# Side-chain changes in a nanobody against a YdeI/OmpD-associated protein

The target was a YdeI/OmpD-associated family protein from Flavobacterium.

Target sequence: MIHLAPDESTYGMPISEEFQEVLASDPEGSDWFHQLTPGKQRSLLHVINKIKSSQLKIQRSFVILEHLKRQQGKLDYQILNQDIKAFNEKMSL

Starting nanobody, numbered sequentially along the chain: EVQLVESGGGLVQPGGSLRLSCAASGRTSGIYLMGWFRQAPGQEREFVALIFWDDGSTDYSDSAKGRFTISRDNAKNTVYLQMNSLKPEDTGVYFCAAARDGLFLGAYWGQGTQVTVSS

Backbone model:
């Protein structure tokens, strides 16, 4: 019998169901994410996992993958921080 | 509510070494990530190295790999950056950062310590 559980063995920490769905819907973004080093993958998973709302997890996941696509796979901590802030401010308006 | 104090900067010749320290104080519980960024005059702050507080794993920028080592002393809430084989391009103000998130989204920053590499 197989139980569905978060896949902690691949990344060294849980991956949310929401992020798995976003990755499945965005093959280009998924390719960039999976080319990241394990530490960078964990950084991204952590900021998604801290969110309680499924809707906000999905939104954060899109912002992250769009960042990776725009930066051609380079995770830039300063730029991504700005992208997240800009997205959050837009949704408040 | 978290204070960060950097030390260890200075003037060094190319090929030399420096060891930076960053001591965290205040409400340090829940820090997930600490790291180092640097900024040369007229340039944007750039990532150098980070360390995850839970398991001690590290990540480096391409320019730092193989030359710099980040480490920590959990008992002192302190991170170090050992910088070897320094180049003039490494010149800048080095800032310590700490965050309760994995991307420095709500980072606490130190005041910075100057590193100057010149012959």
């Amino acid at each position: 019998m197989i139980h569905l559980a978060p896949d902690e063995s691949t990344y060294g920490m849980p991956i949310s169901e929401e992020f798995q769905e976003v990755l499945a819907s965005d093959p280009e973004g998924s390719d960039w994410f999976h080319q990241l080093t394990p530490g960078k993958q964990r950084s991204l998973l952590h900021v998604i996992n801290k969110i309680k709302s499924s809707q906000l997890k999905i939104q954060r996941s899109f912002v992250i993958l769009e960042h990776l696509k725009r930066q051609q796979g380079k995770l830039d901590y300063q730029i991504l921080n700005q992208d997240i802030k800009a997205f959050n401010e837009k949704m408040s308006l | 509510e978290v204070q960060l104090v950097e030390s260890g900067g200075g003037l060094v010749q190319p090929g030399g070494s420096l060891r930076l320290s960053c001591a965290a104080s205040g409400r340090t519980s829940g820090i997930y990530l600490m790291g180092w960024f640097r900024q040369a005059p007229g340039q944007e702050r750039e990532f150098v190295a980070l360390i995850f507080w839970d398991d001690g794993s590290t990540d480096y920028s391409d320019s730092a790999k193989g030359r710099f080592t980040i480490s920590r002393d959990n008992a002192k809430n302190t991170v170090y950056l050992q910088m070897n084989s320094l180049k003039p391009e490494d010149t800048g103000v080095y800032f310590c950062a700490a965050a309760r998130d994995g991307l420095f989204l709500g980072a606490y920053w130190g005041q910075g310590t100057q590193v100057t590499v010149s012959s």

All structures and changes in binding described here were predicted, not measured.

## Y32R+L50F

The Y32R+L50F variant was predicted to bind less well than the starting design, the first baseline. Tyr32 in CDR1 had rested against the target's His46, and Leu50 in CDR2 against its Tyr77. The variant could not be placed reliably on the target, and neither change could be blamed alone.

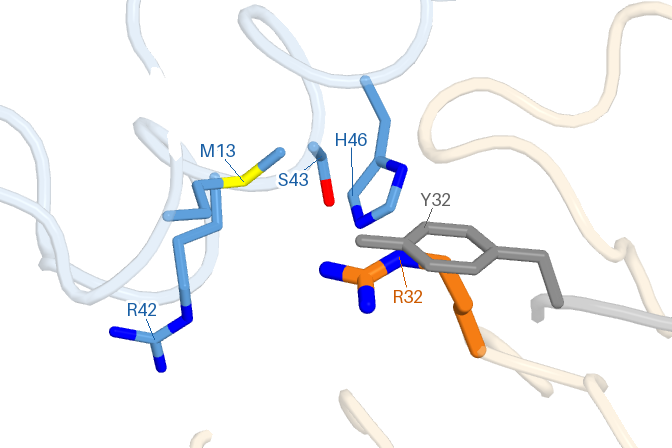
Y32R, with the old side chain gray, the new one orange and target Met13, Arg42, Ser43 and His46 blue. Only one of the repeated predictions is pictured each time, with dashes for its possible hydrogen bonds; the description keeps to bonds found in a majority of the models.

## D59W

For D59W, in CDR2, the prediction was a loss of affinity. Asp59 had lain against the target's Lys40, and the tryptophan variant found no dependable binding position. The large, uncharged ring may have suited this spot poorly.

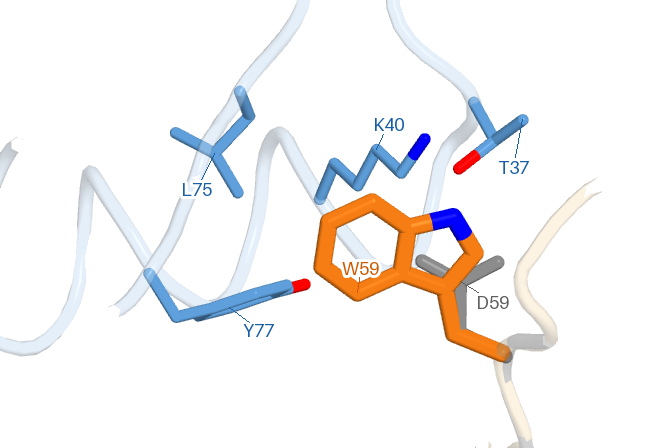
D59W laid onto the earlier pose, with target Thr37, Lys40, Leu75 and Tyr77.

## G30S+G106D

Introduced together, G30S in CDR1 and G106D in CDR3 improved predicted binding and gave a new baseline. Neither position touched the target steadily before or after, although the binder's Asp101 gained contact with target Val47. Replacing glycines can restrain loops, but the contacts did not establish a cause.

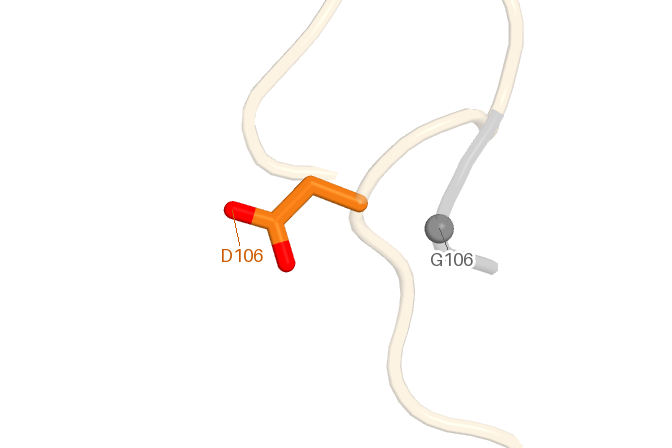
G106D, with no target residue close enough to draw.

## S57T

The computed effect of S57T, in CDR2, was roughly neutral, so the baseline stayed. Ser57 had hydrogen-bonded to the target's Arg42, which threonine only grazed. Meanwhile the binder's Phe52 gained packing against target Ser43, perhaps offsetting the loss.

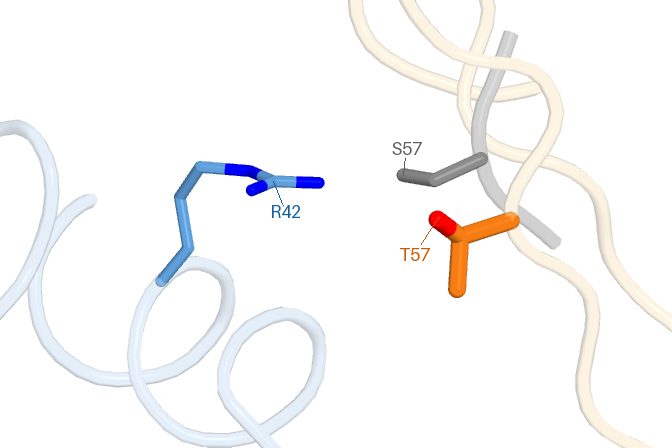
S57T beside target Arg42.

## R100K

With R100K in CDR3, affinity was expected to fall. Arg100 had formed a hydrogen bond involving backbone with the target's Lys50, whereas lysine hardly reached that residue. Keeping the positive charge was apparently not enough to preserve the local geometry.

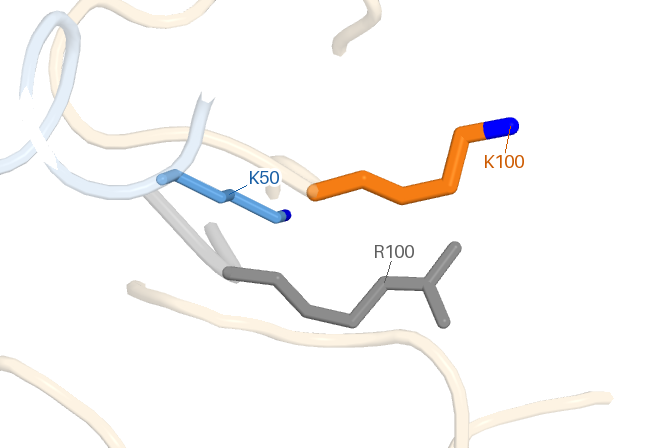
R100K beside target Lys50.

## L33F

L33F, in CDR1, strongly destabilized the modelled complex. Leu33 had only brushed the target's Ser43, yet with phenylalanine no reliable pose emerged. The larger ring may have crowded neighboring binder loops.

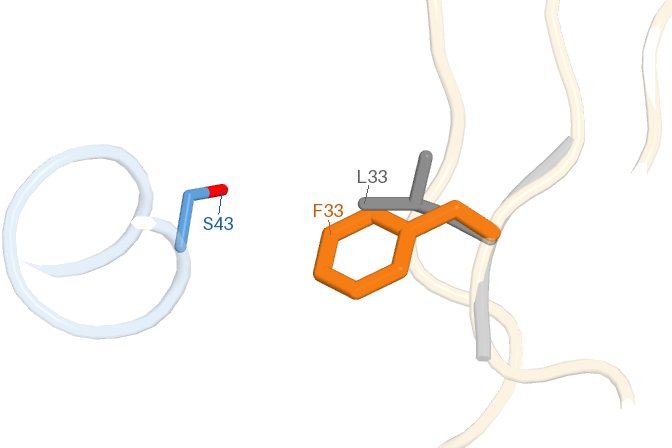
L33F laid onto the earlier pose, with target Ser43.

## G102T

The G102T variant, changed in CDR3, was predicted to bind far more tightly and became the baseline. Gly102 had offered a backbone hydrogen bond to the target's helical Ser43. Threonine made a backbone-to-backbone bond there, added another hydrogen bond and packed against the same serine. Its hydroxyl and methyl groups plausibly let it bond and fill space at once.

The pose also shifted. The binder's Tyr32 gained packing on target Arg42 and Ser43, and its Phe47 on Gln78. Binder Phe52 left target Gly39, while Ser57 and Asp59 lost hydrogen bonds to target Arg42 and Tyr77, respectively.

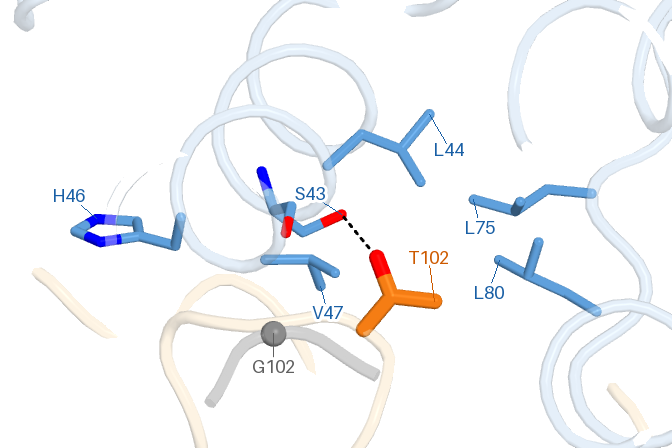
G102T among target Ser43, Leu44, His46, Val47, Leu75 and Leu80.

## A99S

The prediction for A99S, in CDR3, was a large loss of affinity. Ala99 had made no lasting contact with the target, and the serine variant had no trustworthy pose. Interface contacts did not explain this result.

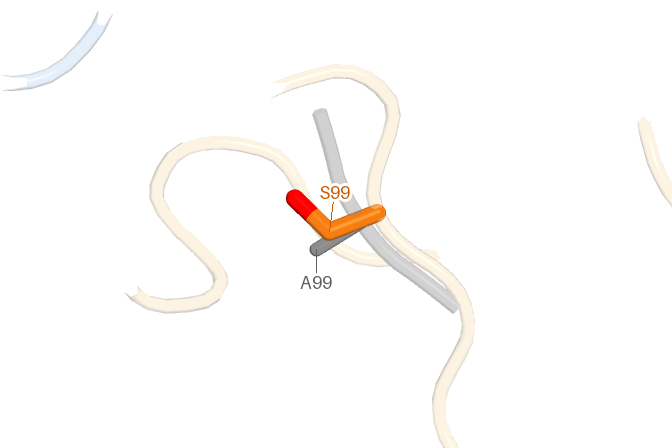
A99S laid onto the earlier pose, with no target residue close enough to draw.

## D59W on the Thr102 baseline

Introduced into this baseline, D59W was a major setback for predicted binding. In the shifted pose, Asp59 sat against the target's similarly charged Asp76 and hydrogen-bonded to the backbone of its Tyr77. Tryptophan instead lay across target Lys74, Leu75 and Asp76, bonding to the Leu75 backbone. Despite removing the like charge and touching more residues, the ring was probably too bulky here.

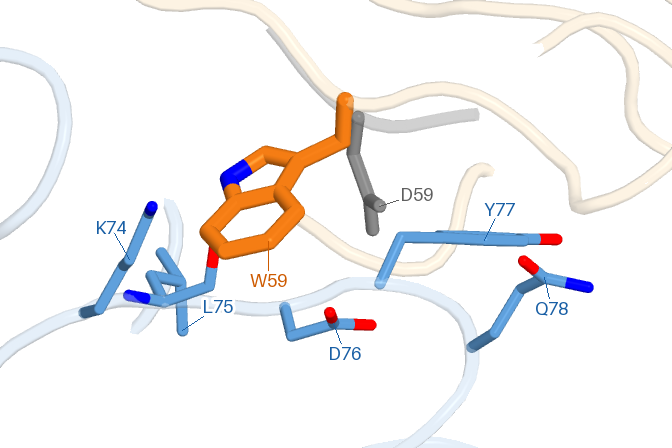
D59W with target Lys74, Leu75, Asp76, Tyr77 and Gln78.

## D54G+D101N

The computed effect of D54G+D101N on binding was a steep reduction. Asp54 in CDR2 had packed against the target's Thr37 and hydrogen-bonded to it and to the Gly39 backbone. Asp101 in CDR3 had only skimmed target Ser43, His46 and Val47. The variant had no reliable pose. Glycine could not supply aspartate's side-chain bonds, though the two changes were not separated.

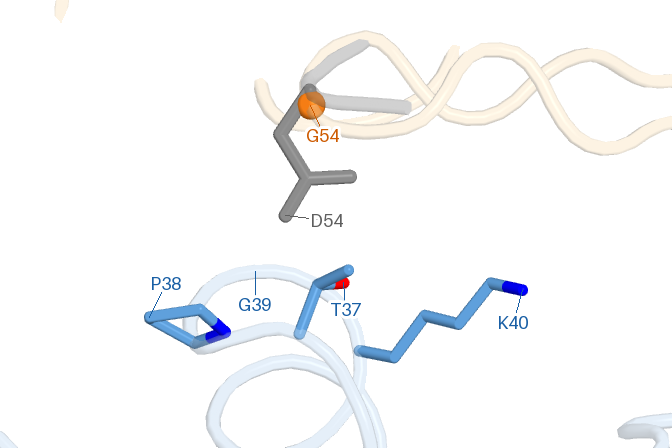
D54G laid onto the earlier pose, with target Thr37, Pro38, Gly39 and Lys40.

## F52R

With F52R in CDR2, affinity was expected to drop sharply. Phe52 had nestled against the target's Lys40 and Leu75, and the arginine variant could not be positioned with confidence. A charged group was probably a poor substitute for a ring that covered leucine and the hydrocarbon stem of lysine.

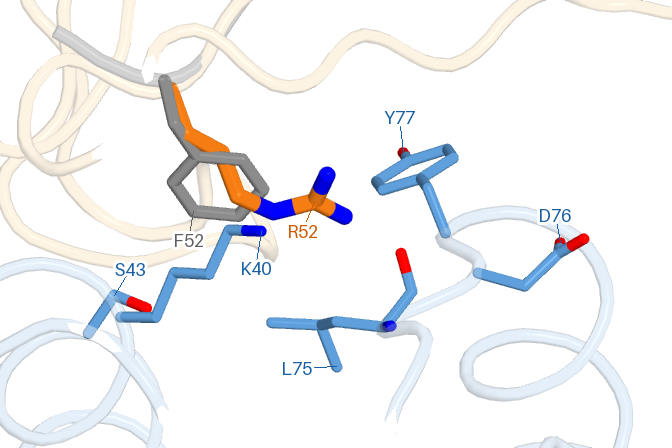
F52R laid onto the earlier pose, with target Lys40, Ser43, Leu75, Asp76 and Tyr77.

## D59G

D59G greatly stabilized the modelled complex and was carried forward. Glycine gave up Asp59's contacts with target Asp76 and Tyr77 and made no steady ones of its own, while the binder's Thr102 gained a hydrogen bond to the backbone of target Leu44. Relief of charge repulsion likely helped. Since tryptophan had also removed the charge, smallness or backbone flexibility seemed to matter too.

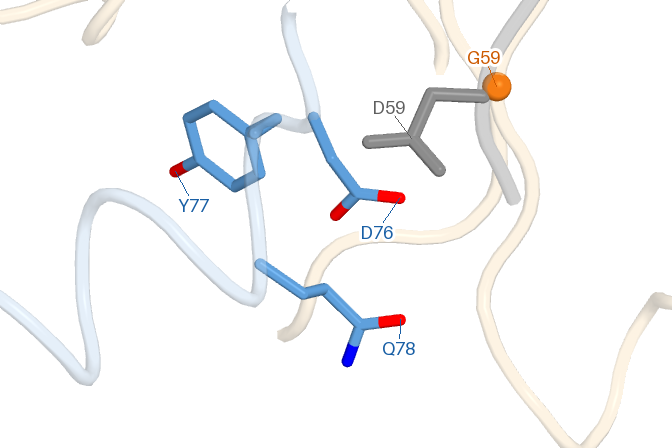
D59G near target Asp76, Tyr77 and Gln78.

## D54S+D101G

The D54S+D101G variant was predicted to bind far less well than the baseline. Asp54 had been bonded to the target's Thr37 and Gly39, and Asp101 had by now settled against its His46 and Val47. Again no dependable pose emerged. An aspartate is well suited to accepting hydrogen bonds at the start of a helix, as near Gly39, but either change could have caused the loss.

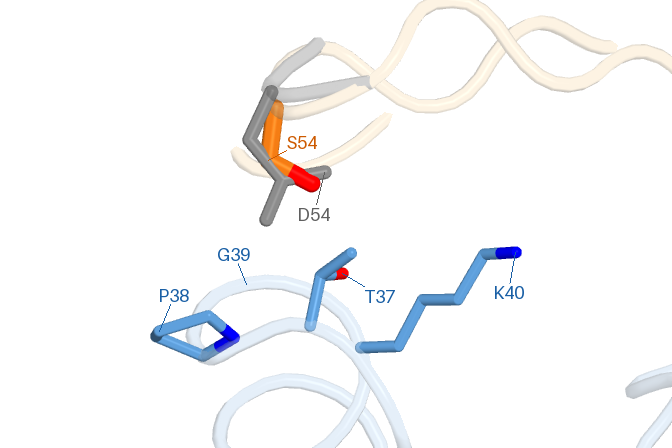
D54S laid onto the earlier pose, with target Thr37, Pro38, Gly39 and Lys40.

## F52D+F104M

For F52D+F104M, the prediction was much weaker binding. Asp52 traded phenylalanine's packing on target Lys40 and Leu75 for a salt bridge with Lys40, while Met104 in CDR3 kept contact with target Tyr77. The binder's Tyr32 moved from target Arg42 and His46 to Lys40, its Asp54 lost packing on Thr37, and its Asp101 gained contact with Ser43. As with F52R, losing the ring may have been costly, although Met104 could have contributed.

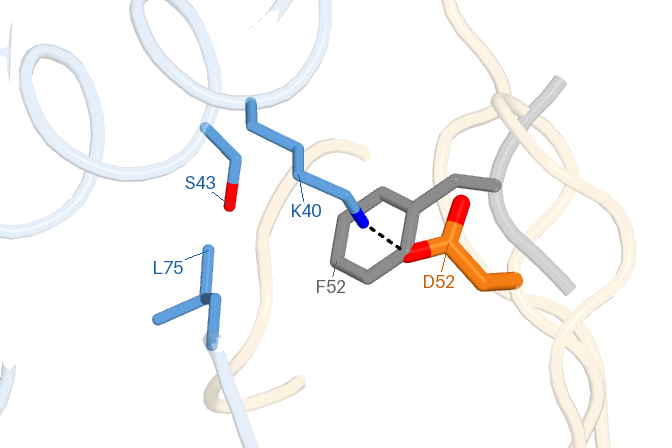
F52D with target Lys40, Ser43 and Leu75.

## S57P

Introduced into the baseline, S57P severely impaired predicted binding. Ser57 had been hydrogen-bonded to the target's Lys40 in this pose, and the proline variant had no credible placement. Unlike the threonine tolerated earlier, proline lacks a hydroxyl and constrains the backbone, so it may have distorted CDR2.

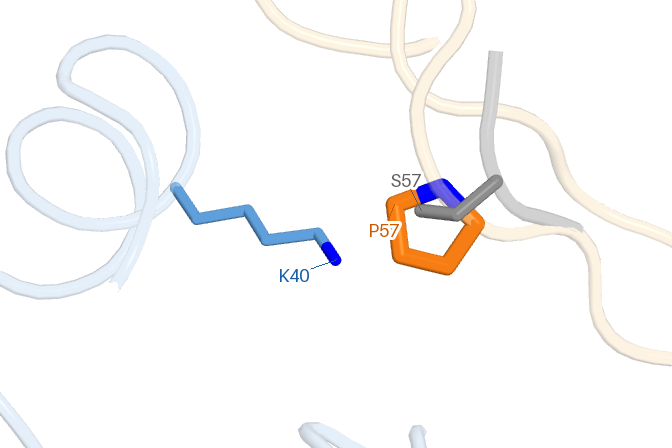
S57P laid onto the earlier pose, with target Lys40.

## R100F+F104L

The computed effect of R100F+F104L on binding was a large reduction. Arg100 had packed against the target's His46, but phenylalanine made only glancing contact with His46 and Ser43. Leu104 still met target Tyr77, and the binder's Leu103 gained contact with Ile84. However, binder Tyr32 left His46, and Thr102 lost hydrogen bonds to the Ser43 backbone. Together the changes appeared to unseat CDR3.

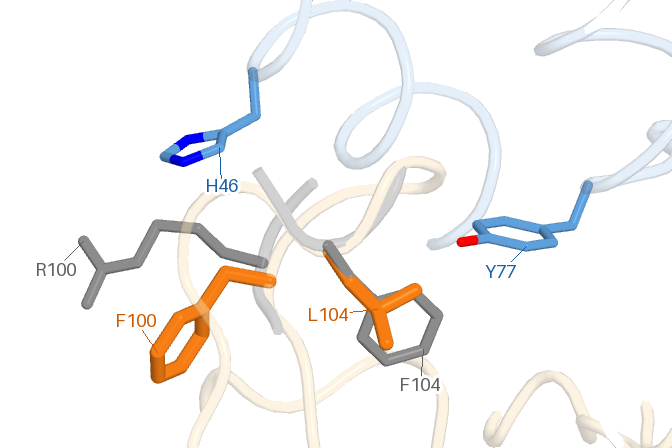
R100F+F104L with target His46 and Tyr77.

## The best design

The best design carried G30S+D59G+G102T+G106D. It was predicted to bind far better than the start, with a confidently modelled interface.

Final sequence: EVQLVESGGGLVQPGGSLRLSCAASGRTSSIYLMGWFRQAPGQEREFVALIFWDDGSTGYSDSAKGRFTISRDNAKNTVYLQMNSLKPEDTGVYFCAAARDTLFLDAYWGQGTQVTVSS

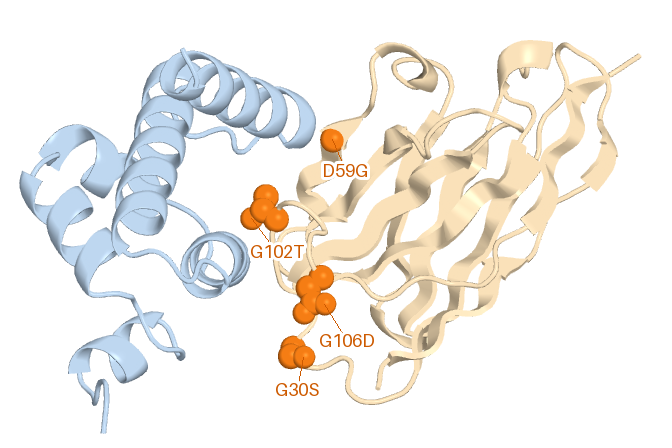
The whole final complex, with the target pale blue, the binder pale orange and side chains that differ from the start as orange spheres.

## What this target wants

The predictions favored a small side chain able to both hydrogen-bond and pack at binder position 102, where threonine engaged target Ser43, Leu44 and Leu75. Around it, binder Tyr32, Arg100 and Asp101 shared target His46. Hydrophobic Phe37, Phe47, Leu50, Leu103 and Phe104 surrounded target Tyr77, and Leu105 lay against Lys50, although none of these was tested alone.

In CDR2, the favored arrangement was an aromatic Phe52 against target Lys40 and Leu75, with polar residues nearby: Asp54 bonded to Thr37 and Gly39, Asp55 paired with Lys40, and Ser57 bonded to that lysine. Position 59, near target Asp76, did best with glycine. Ser30 and Asp106 helped as a pair without steady contacts of their own.

The predictions argued against an acid or a bulky ring at 59, a charge at 52, proline at 57, and replacing both Asp54 and Asp101. They also disfavored the modest-looking changes L33F, A99S and R100K, so neither chemical similarity nor sparse contact with the target made a change safe.